Scientist: The target is an SRPBCC family protein from Glutamicibacter, possibly a single domain of it: MVDVSTSIVIDRPLSMVAGYTMNPLNAPAWYRNIRSVRRLDQNDFGVGSRTAFEARFLGRDLSYTYEVTSMLEDEELVMATAQSPFPMRTTYRFEAMGPTATRVQSAQ

The starting binder is a nanobody: QVQLVETGGGLVQPGGSLRLSCTASGFDVVFRNTTWYRQAPGKQRELVAVIEALFGNTNYTDSVRGRFTISRDNTKNMVYLQMNSLKPEDTAVYYCNVKGSDSWGQGTQVTVSS

Folding the sequences together gives this model.
Amino acid sequence: MVDVSTSIVIDRPLSMVAGYTMNPLNAPAWYRNIRSVRRLDQNDFGVGSRTAFEARFLGRDLSYTYEVTSMLEDEELVMATAQSPFPMRTTYRFEAMGPTATRVQSAQ
Amino acid sequence: QVQLVETGGGLVQPGGSLRLSCTASGFDVVFRNTTWYRQAPGKQRELVAVIEALFGNTNYTDSVRGRFTISRDNTKNMVYLQMNSLKPEDTAVYYCNVKGSDSWGQGTQVTVSS
């Protein structure tokens, strides 16, 4: 069951949008609740990769580690908590709406 | 190299409207957090409105909330500030900038006067 879902069409090609969104280091630029992000692995980003997030939630600081549980190039990224005060999961899905437009769906 | 050019300022009466434009080069407005600031004579530069990268969530300082609207045109690589119900206290030079940039444009003057 998905608790929150958002969908938007972005006027940029699929690979550009998916590449930007699926890099967790970019999250602070578009989601203001995330203060900092740090990769915990030195390997190529993929299933099993862990990333530490520091965010603000309900007026309190929250530190958590997400692990990639699914990654399909230009299609899907799923991350779920590996270390957190409570379980969380984030899903991004991408769909081309033409050569220069992409639908991004985020579910949390 | 990040560059931003502000246009659209002018002289308006109280209650009037203006639309400011921020023309961006050297970066993509979809992938940068863009902010409008203003500076009145003798005052510090203050944040007015923010549009976040990607999904474009917005936020405003309290004194303009409900009167000003920040938006972007992804095709033209531009960011706008629609200013309605203008008041004399909105008189300032308005600037746009992006997170992580120390480069400032010339700004555009907005004057609200009878």

Where does it sit?

Colleague: All the structures and outcomes here are computed, and none has been tested experimentally. With each chain numbered sequentially, rather than by an antibody scheme, CDR1 lies against the target's loop residue Arg12 and helical Met16 and Tyr20. CDR2 meets the target's Ala29 to Arg32, where a helix runs into a loop, and reaches strand residues Ile8, Ile10, Val104 and Ser106.

Scientist: The first candidate is Asp28Ser in CDR1, where the aspartate forms a salt bridge with target Arg12. What happens?

Colleague: It is predicted to bind far more weakly than its parent, the starting design. No reliable placement emerges for the binder. Serine is uncharged, so losing the salt bridge is the likely cause.

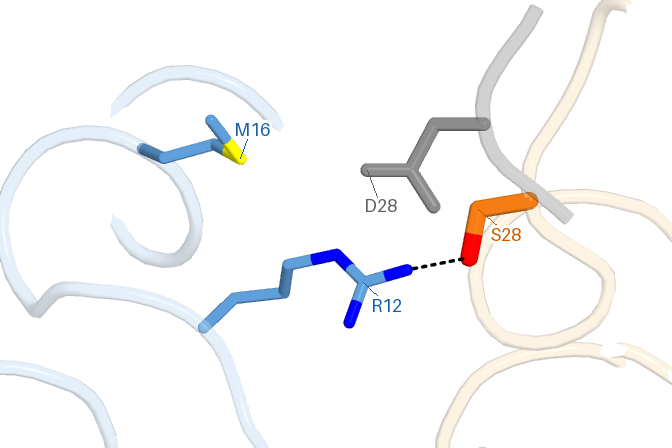
Asp28Ser near target Arg12 and Met16, with the old side chain gray, the new one orange and target residues blue. Throughout, dashed lines are the polar contacts of just the one model drawn; the discussion ignores those that don't recur across predictions.

Scientist: Leu54 in CDR2 rests against target Ile10, Thr21 and Trp30. How does Leu54Tyr fare?

Colleague: It comes out behind in the prediction. Tyrosine keeps those neighbors and hydrogen-bonds to Thr21, but contacts shift elsewhere, with binder Val30 and Phe31 leaving target Arg12. Accommodating the larger ring may disturb the fit.

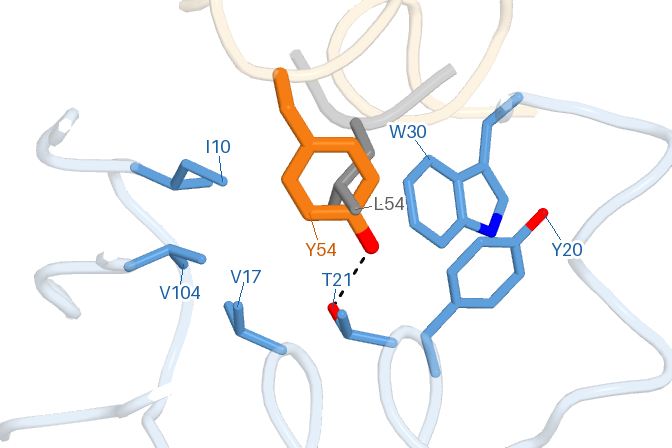
Leu54Tyr among target Ile10, Thr21 and Trp30.

Scientist: Next door, Ala53 touches target Ala29 and Trp30 and makes a backbone-to-backbone hydrogen bond with Ala29. What about Ala53Gly?

Colleague: That is a large predicted gain, and it becomes the parent. Glycine bonds to the backbone of target Trp30 instead, while binder Asn33 takes up the bond to Ala29 and contacts Trp30. Binder Glu52 shifts from target Trp30 to Tyr31. Removing the methyl group probably lets the two backbones pair more closely.

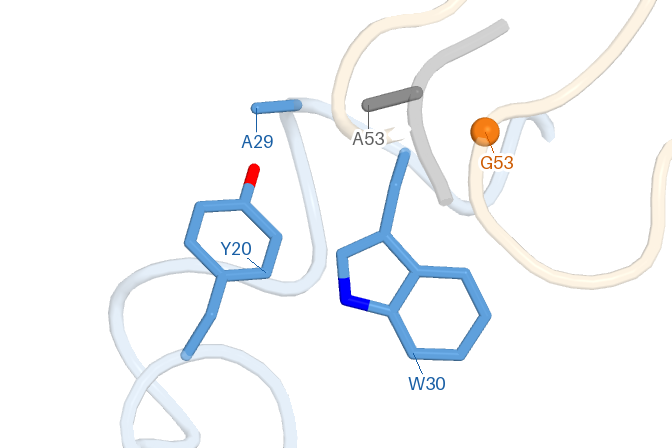
Ala53Gly beside target Tyr20, Ala29 and Trp30.

Scientist: In this parent, Phe55 of CDR2 contacts target Thr6, Ile8, Trp30, Val104 and Ser106. What does Phe55Lys do?

Colleague: Predicted binding is much weaker, and the complex has no dependable arrangement. This largely nonpolar patch probably suits an aromatic ring far better than a charge that would have to shed water.

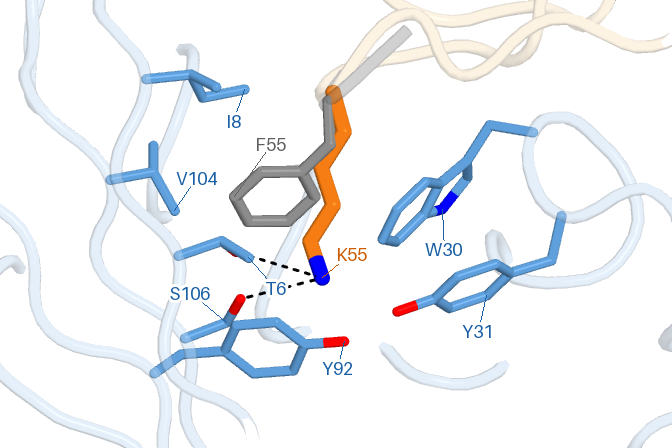
Phe55Lys with target Thr6, Ile8, Trp30, Val104 and Ser106.

Scientist: Val30 in CDR1 leans on target Arg12. And Val30Ala?

Colleague: The prediction is about level, so the parent stays. Alanine only grazes target Ile10 and Arg12, which suggests that valine's extra contact contributes little.

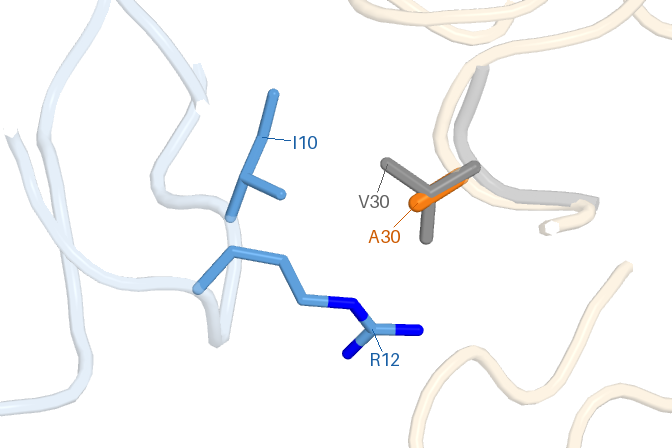
Val30Ala next to target Ile10 and Arg12.

Scientist: Binder Gly53 has that backbone bond to target Trp30. How does Gly53Trp compare?

Colleague: It falls far behind in the prediction. Tryptophan touches target Thr21, Trp30 and Tyr31, but binder Asn33 trades its bond to Ala29 for one to Trp30, and binder Glu52 loses its bond to target Arg32. Bulk here seems to disrupt the hydrogen-bond network.

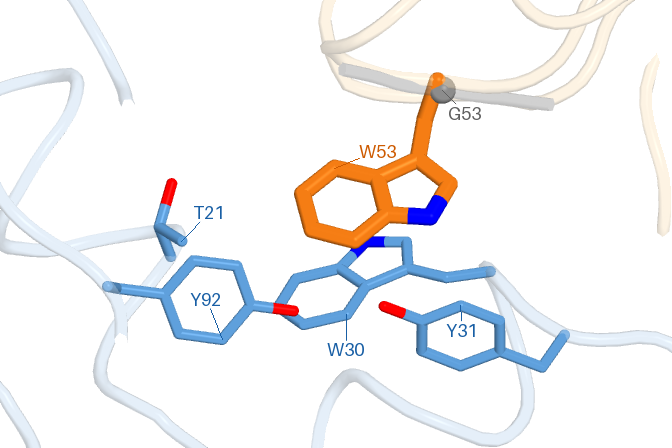
Gly53Trp amid target Thr21, Trp30, Tyr31 and Tyr92.

Scientist: Glu52 in CDR2 lies against target Tyr31 and Arg32, with a salt bridge to that arginine and a hydrogen bond to its backbone. What comes of Glu52Trp?

Colleague: A large predicted loss. Tryptophan contacts target Trp30 and Arg32 but makes neither polar interaction. Binder Gly53 also loses its backbone bond, and binder Asn33 and Asn59 lose packing, so the disruption appears to spread.

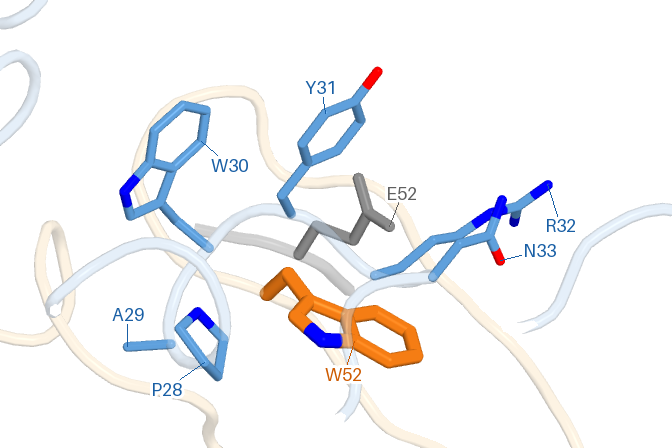
Glu52Trp along target Pro28 through Asn33.

Scientist: Suppose Leu54Tyr is made with Gly53 in place. The leucine still touches target Ile10, Thr21 and Trp30.

Colleague: This candidate is predicted to bind much more weakly, and its position on the target is uncertain. Tyrosine loses in both backgrounds, suggesting that this spot prefers a smaller, fully nonpolar side chain.

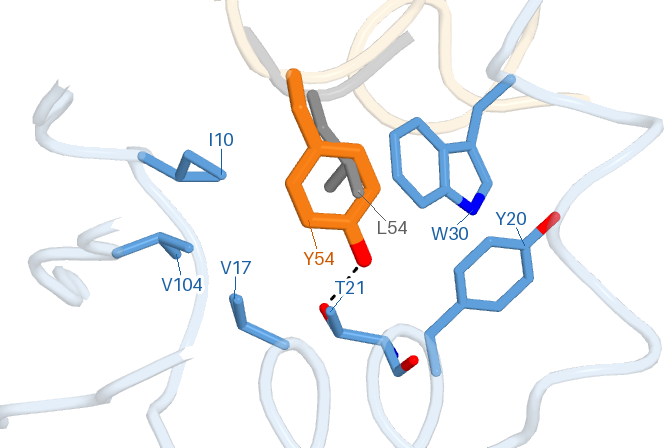
Leu54Tyr with target Ile10, Val17, Tyr20, Thr21, Trp30 and Val104.

Scientist: What about Phe55Trp, replacing the ring that meets target Thr6, Ile8, Trp30, Val104 and Ser106?

Colleague: The prediction puts it far behind the parent. Tryptophan retains all those partners and adds target Ser7, Tyr92 and Gln105, so the contacts alone don't explain the loss. The larger ring may fit with strain.

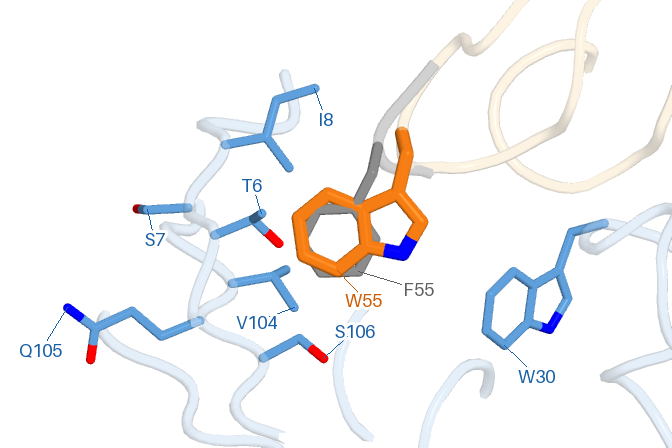
Phe55Trp near target Thr6 through Ile8, Trp30 and Val104 through Ser106.

Scientist: Phe31 in CDR1 contacts target Arg12, Met16, Val17 and Tyr20, and its backbone hydrogen-bonds to Tyr20. How does Phe31Met do?

Colleague: Predicted binding hardly changes, and phenylalanine stays. Methionine preserves the same contacts and the bond, so a flexible hydrophobic chain apparently can stand in for the ring.

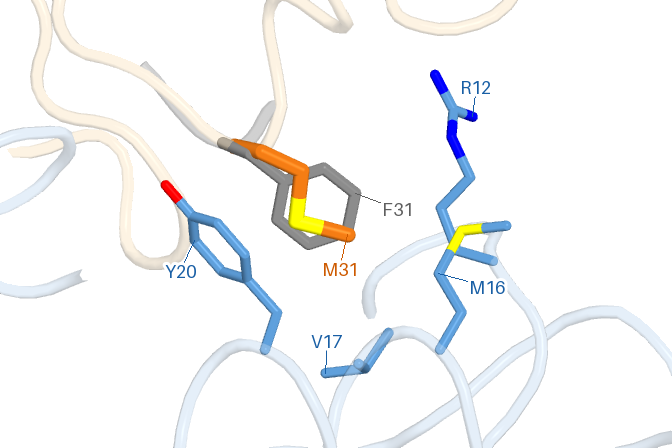
Phe31Met beside target Arg12, Met16, Val17 and Tyr20.

Scientist: Binder Asn33, also in CDR1, pairs its backbone with target Ala29 and touches Trp30. What does Asn33Ile bring?

Colleague: It is predicted to bind far more tightly, and the new parent carries both Gly53 and Ile33. Isoleucine keeps the backbone bond and nestles against target Ala29, Trp30, Tyr31 and Arg32. Its branched hydrocarbon probably covers this partly aromatic stretch better than a polar amide does.

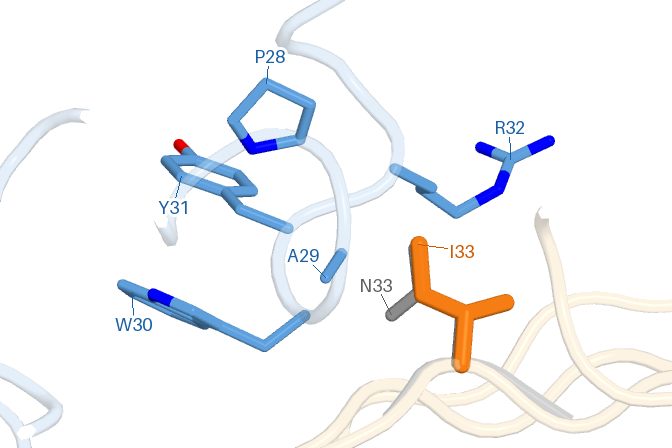
Asn33Ile along target Pro28 through Arg32.

Scientist: Binder Val30 now touches target Ile10 as well as Arg12. What does Val30Ala do on this parent?

Colleague: It makes no appreciable difference to the prediction, and valine is retained. Alanine just brushes both residues, again suggesting that this packing is dispensable.

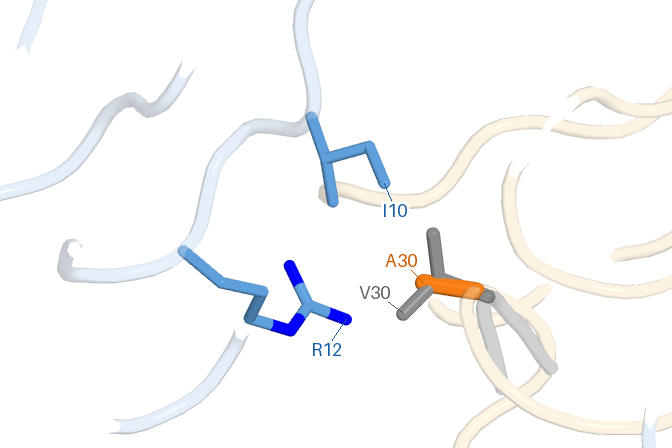
Val30Ala with target Ile10 and Arg12.

Scientist: Val50 in CDR2 sits against target Arg32. And the mutation Val50Ile?

Colleague: The two come out about even in the prediction, so the parent stands. Isoleucine meets the same arginine, and its extra carbon finds no new partner.

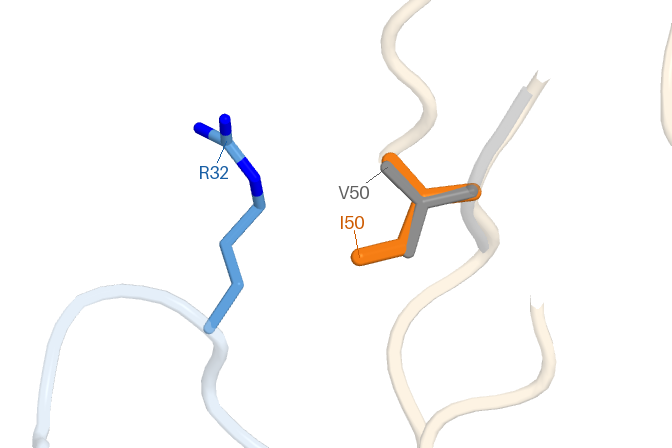
Val50Ile beside target Arg32.

Scientist: Binder Ile33 spans target Ala29 through Arg32 and bonds to the Ala29 backbone. What happens with Ile33Ser?

Colleague: That is a predicted loss. Serine keeps the backbone bond, but its packing shrinks to target Trp30. Lys99 in the binder's CDR3 gains hydrogen bonds to the backbone of target Tyr31 and Arg32, which apparently cannot compensate. Both serine and asparagine trail isoleucine, pointing to the value of nonpolar coverage here.

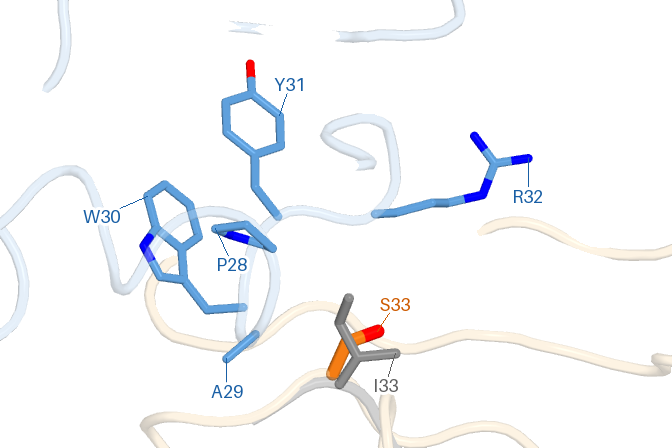
Ile33Ser along target Pro28 through Arg32.

Scientist: How about Phe31Leu? The phenylalanine still touches target Arg12, Met16, Val17 and Tyr20, with its backbone bonded to Tyr20.

Colleague: It is expected to bind about as well as the parent, which is kept. Leucine retains only the bond and packing with Tyr20, so the ring's wider reach seems to add little.

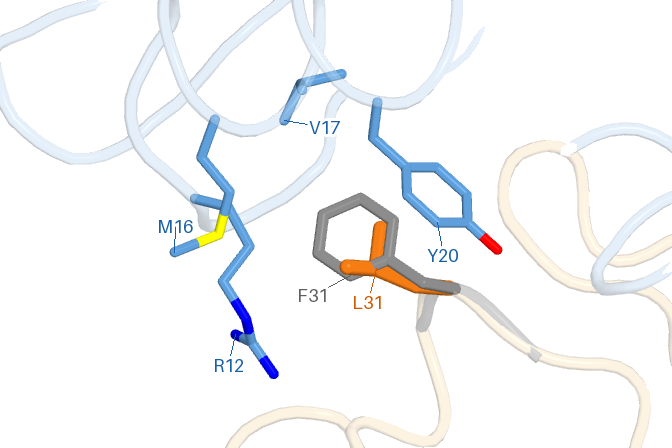
Phe31Leu near target Arg12, Met16, Val17 and Tyr20.

Scientist: Asn59 in CDR2 contacts target Arg32. Where does Asn59Leu land?

Colleague: Roughly level in the prediction, and it isn't carried forward. Leucine touches the same arginine, and binder framework residue Asn74 gains a hydrogen bond to target Asp11. Position 59 appears not to need its amide.

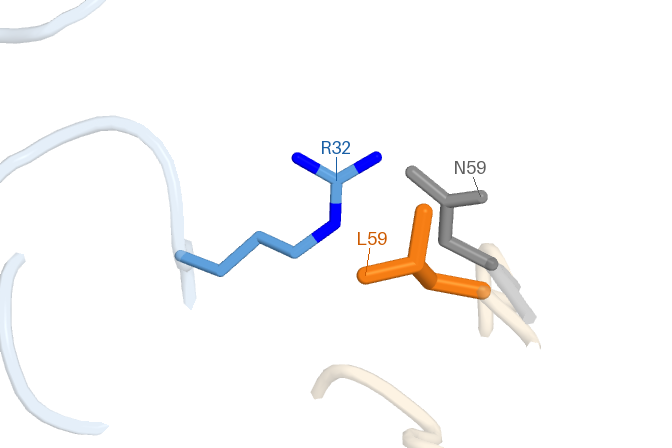
Asn59Leu next to target Arg32.

Scientist: In this parent, binder Glu52 touches target Tyr31 and Arg32 and hydrogen-bonds to the arginine's backbone. What about Glu52Leu?

Colleague: Predicted binding weakens sharply. Leucine keeps both neighbors but cannot make the bond. Binder Val30 also loses target Arg12, and Phe55 exchanges target Trp30 for Ser7. Since leucine is close to glutamate in size, the missing carboxylate is the likely cause.

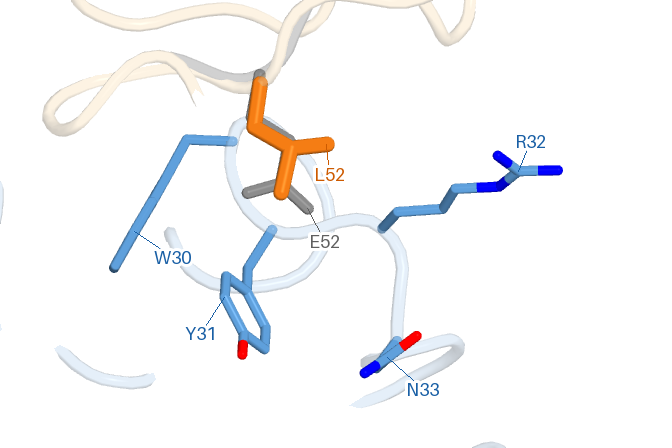
Glu52Leu beside target Trp30 through Asn33.

Scientist: The binder's own Arg32, in CDR1, only skims target Tyr20, Ala29 and Trp30. What does Arg32Ile do?

Colleague: The prediction is essentially unchanged, and arginine remains. Isoleucine makes just glancing contact with target Ala29 and Trp30, so neither side chain seems to contribute much.

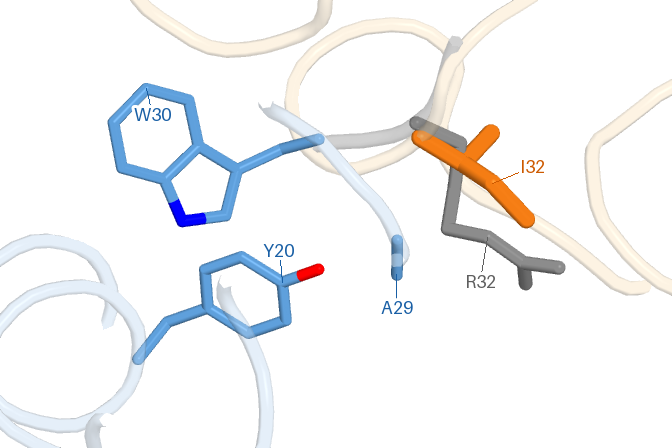
Binder Arg32Ile near target Tyr20, Ala29 and Trp30.

Scientist: And Glu52Trp with Ile33 present, replacing the glutamate that touches target Tyr31 and Arg32 and bonds to the latter's backbone?

Colleague: It comes out behind in the prediction. Tryptophan reaches target Tyr31, Arg32 and Asn33 but lacks the hydrogen bond. Elsewhere, binder Asn74 gains a bond to target Asp11, and Val30 leaves target Arg12. Broader packing seems a poor substitute for glutamate's polar contact.

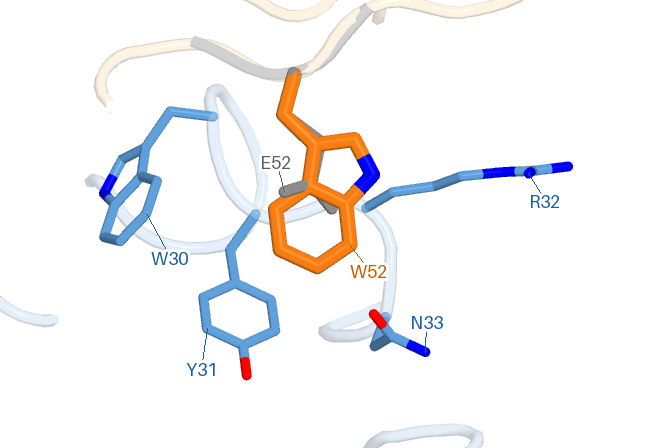
Glu52Trp with target Trp30 through Asn33.

Scientist: Which candidate is best overall?

Colleague: The one combining Ala53Gly and Asn33Ile. It has a confidently modelled interface and is predicted to bind far more tightly than the start: QVQLVETGGGLVQPGGSLRLSCTASGFDVVFRITTWYRQAPGKQRELVAVIEGLFGNTNYTDSVRGRFTISRDNTKNMVYLQMNSLKPEDTAVYYCNVKGSDSWGQGTQVTVSS

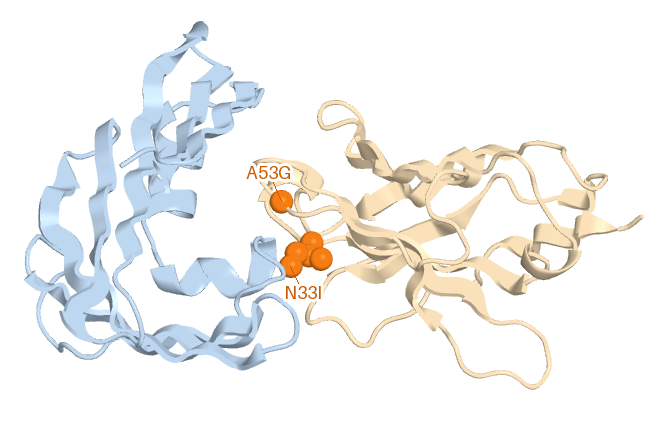
The whole final complex, with the target pale blue, the binder pale orange and the Asn33Ile and Ala53Gly sites as orange spheres.

Scientist: So what does this target want from a binder?

Colleague: The predictions favor a close fit along target Ala29 to Arg32. That means glycine at binder position 53 for backbone pairing, isoleucine at 33 for nonpolar coverage, and glutamate at 52 to hydrogen-bond to the target's backbone. They also favor an acidic Asp28 opposite target Arg12, Leu54 against target Ile10, Thr21 and Trp30, and Phe55 on the strands around target Ile8 and Val104.

Binder position 31 accepts phenylalanine, methionine or leucine, each keeping its hold on target Tyr20, and binder positions 30, 32, 50 and 59 tolerate the mutations tried. The predictions argue against removing the carboxylate at 28 or 52, putting a small polar residue at 33 or lysine at 55, and adding bulk at 53, 54 or 55, even when the larger side chain touches more of the target.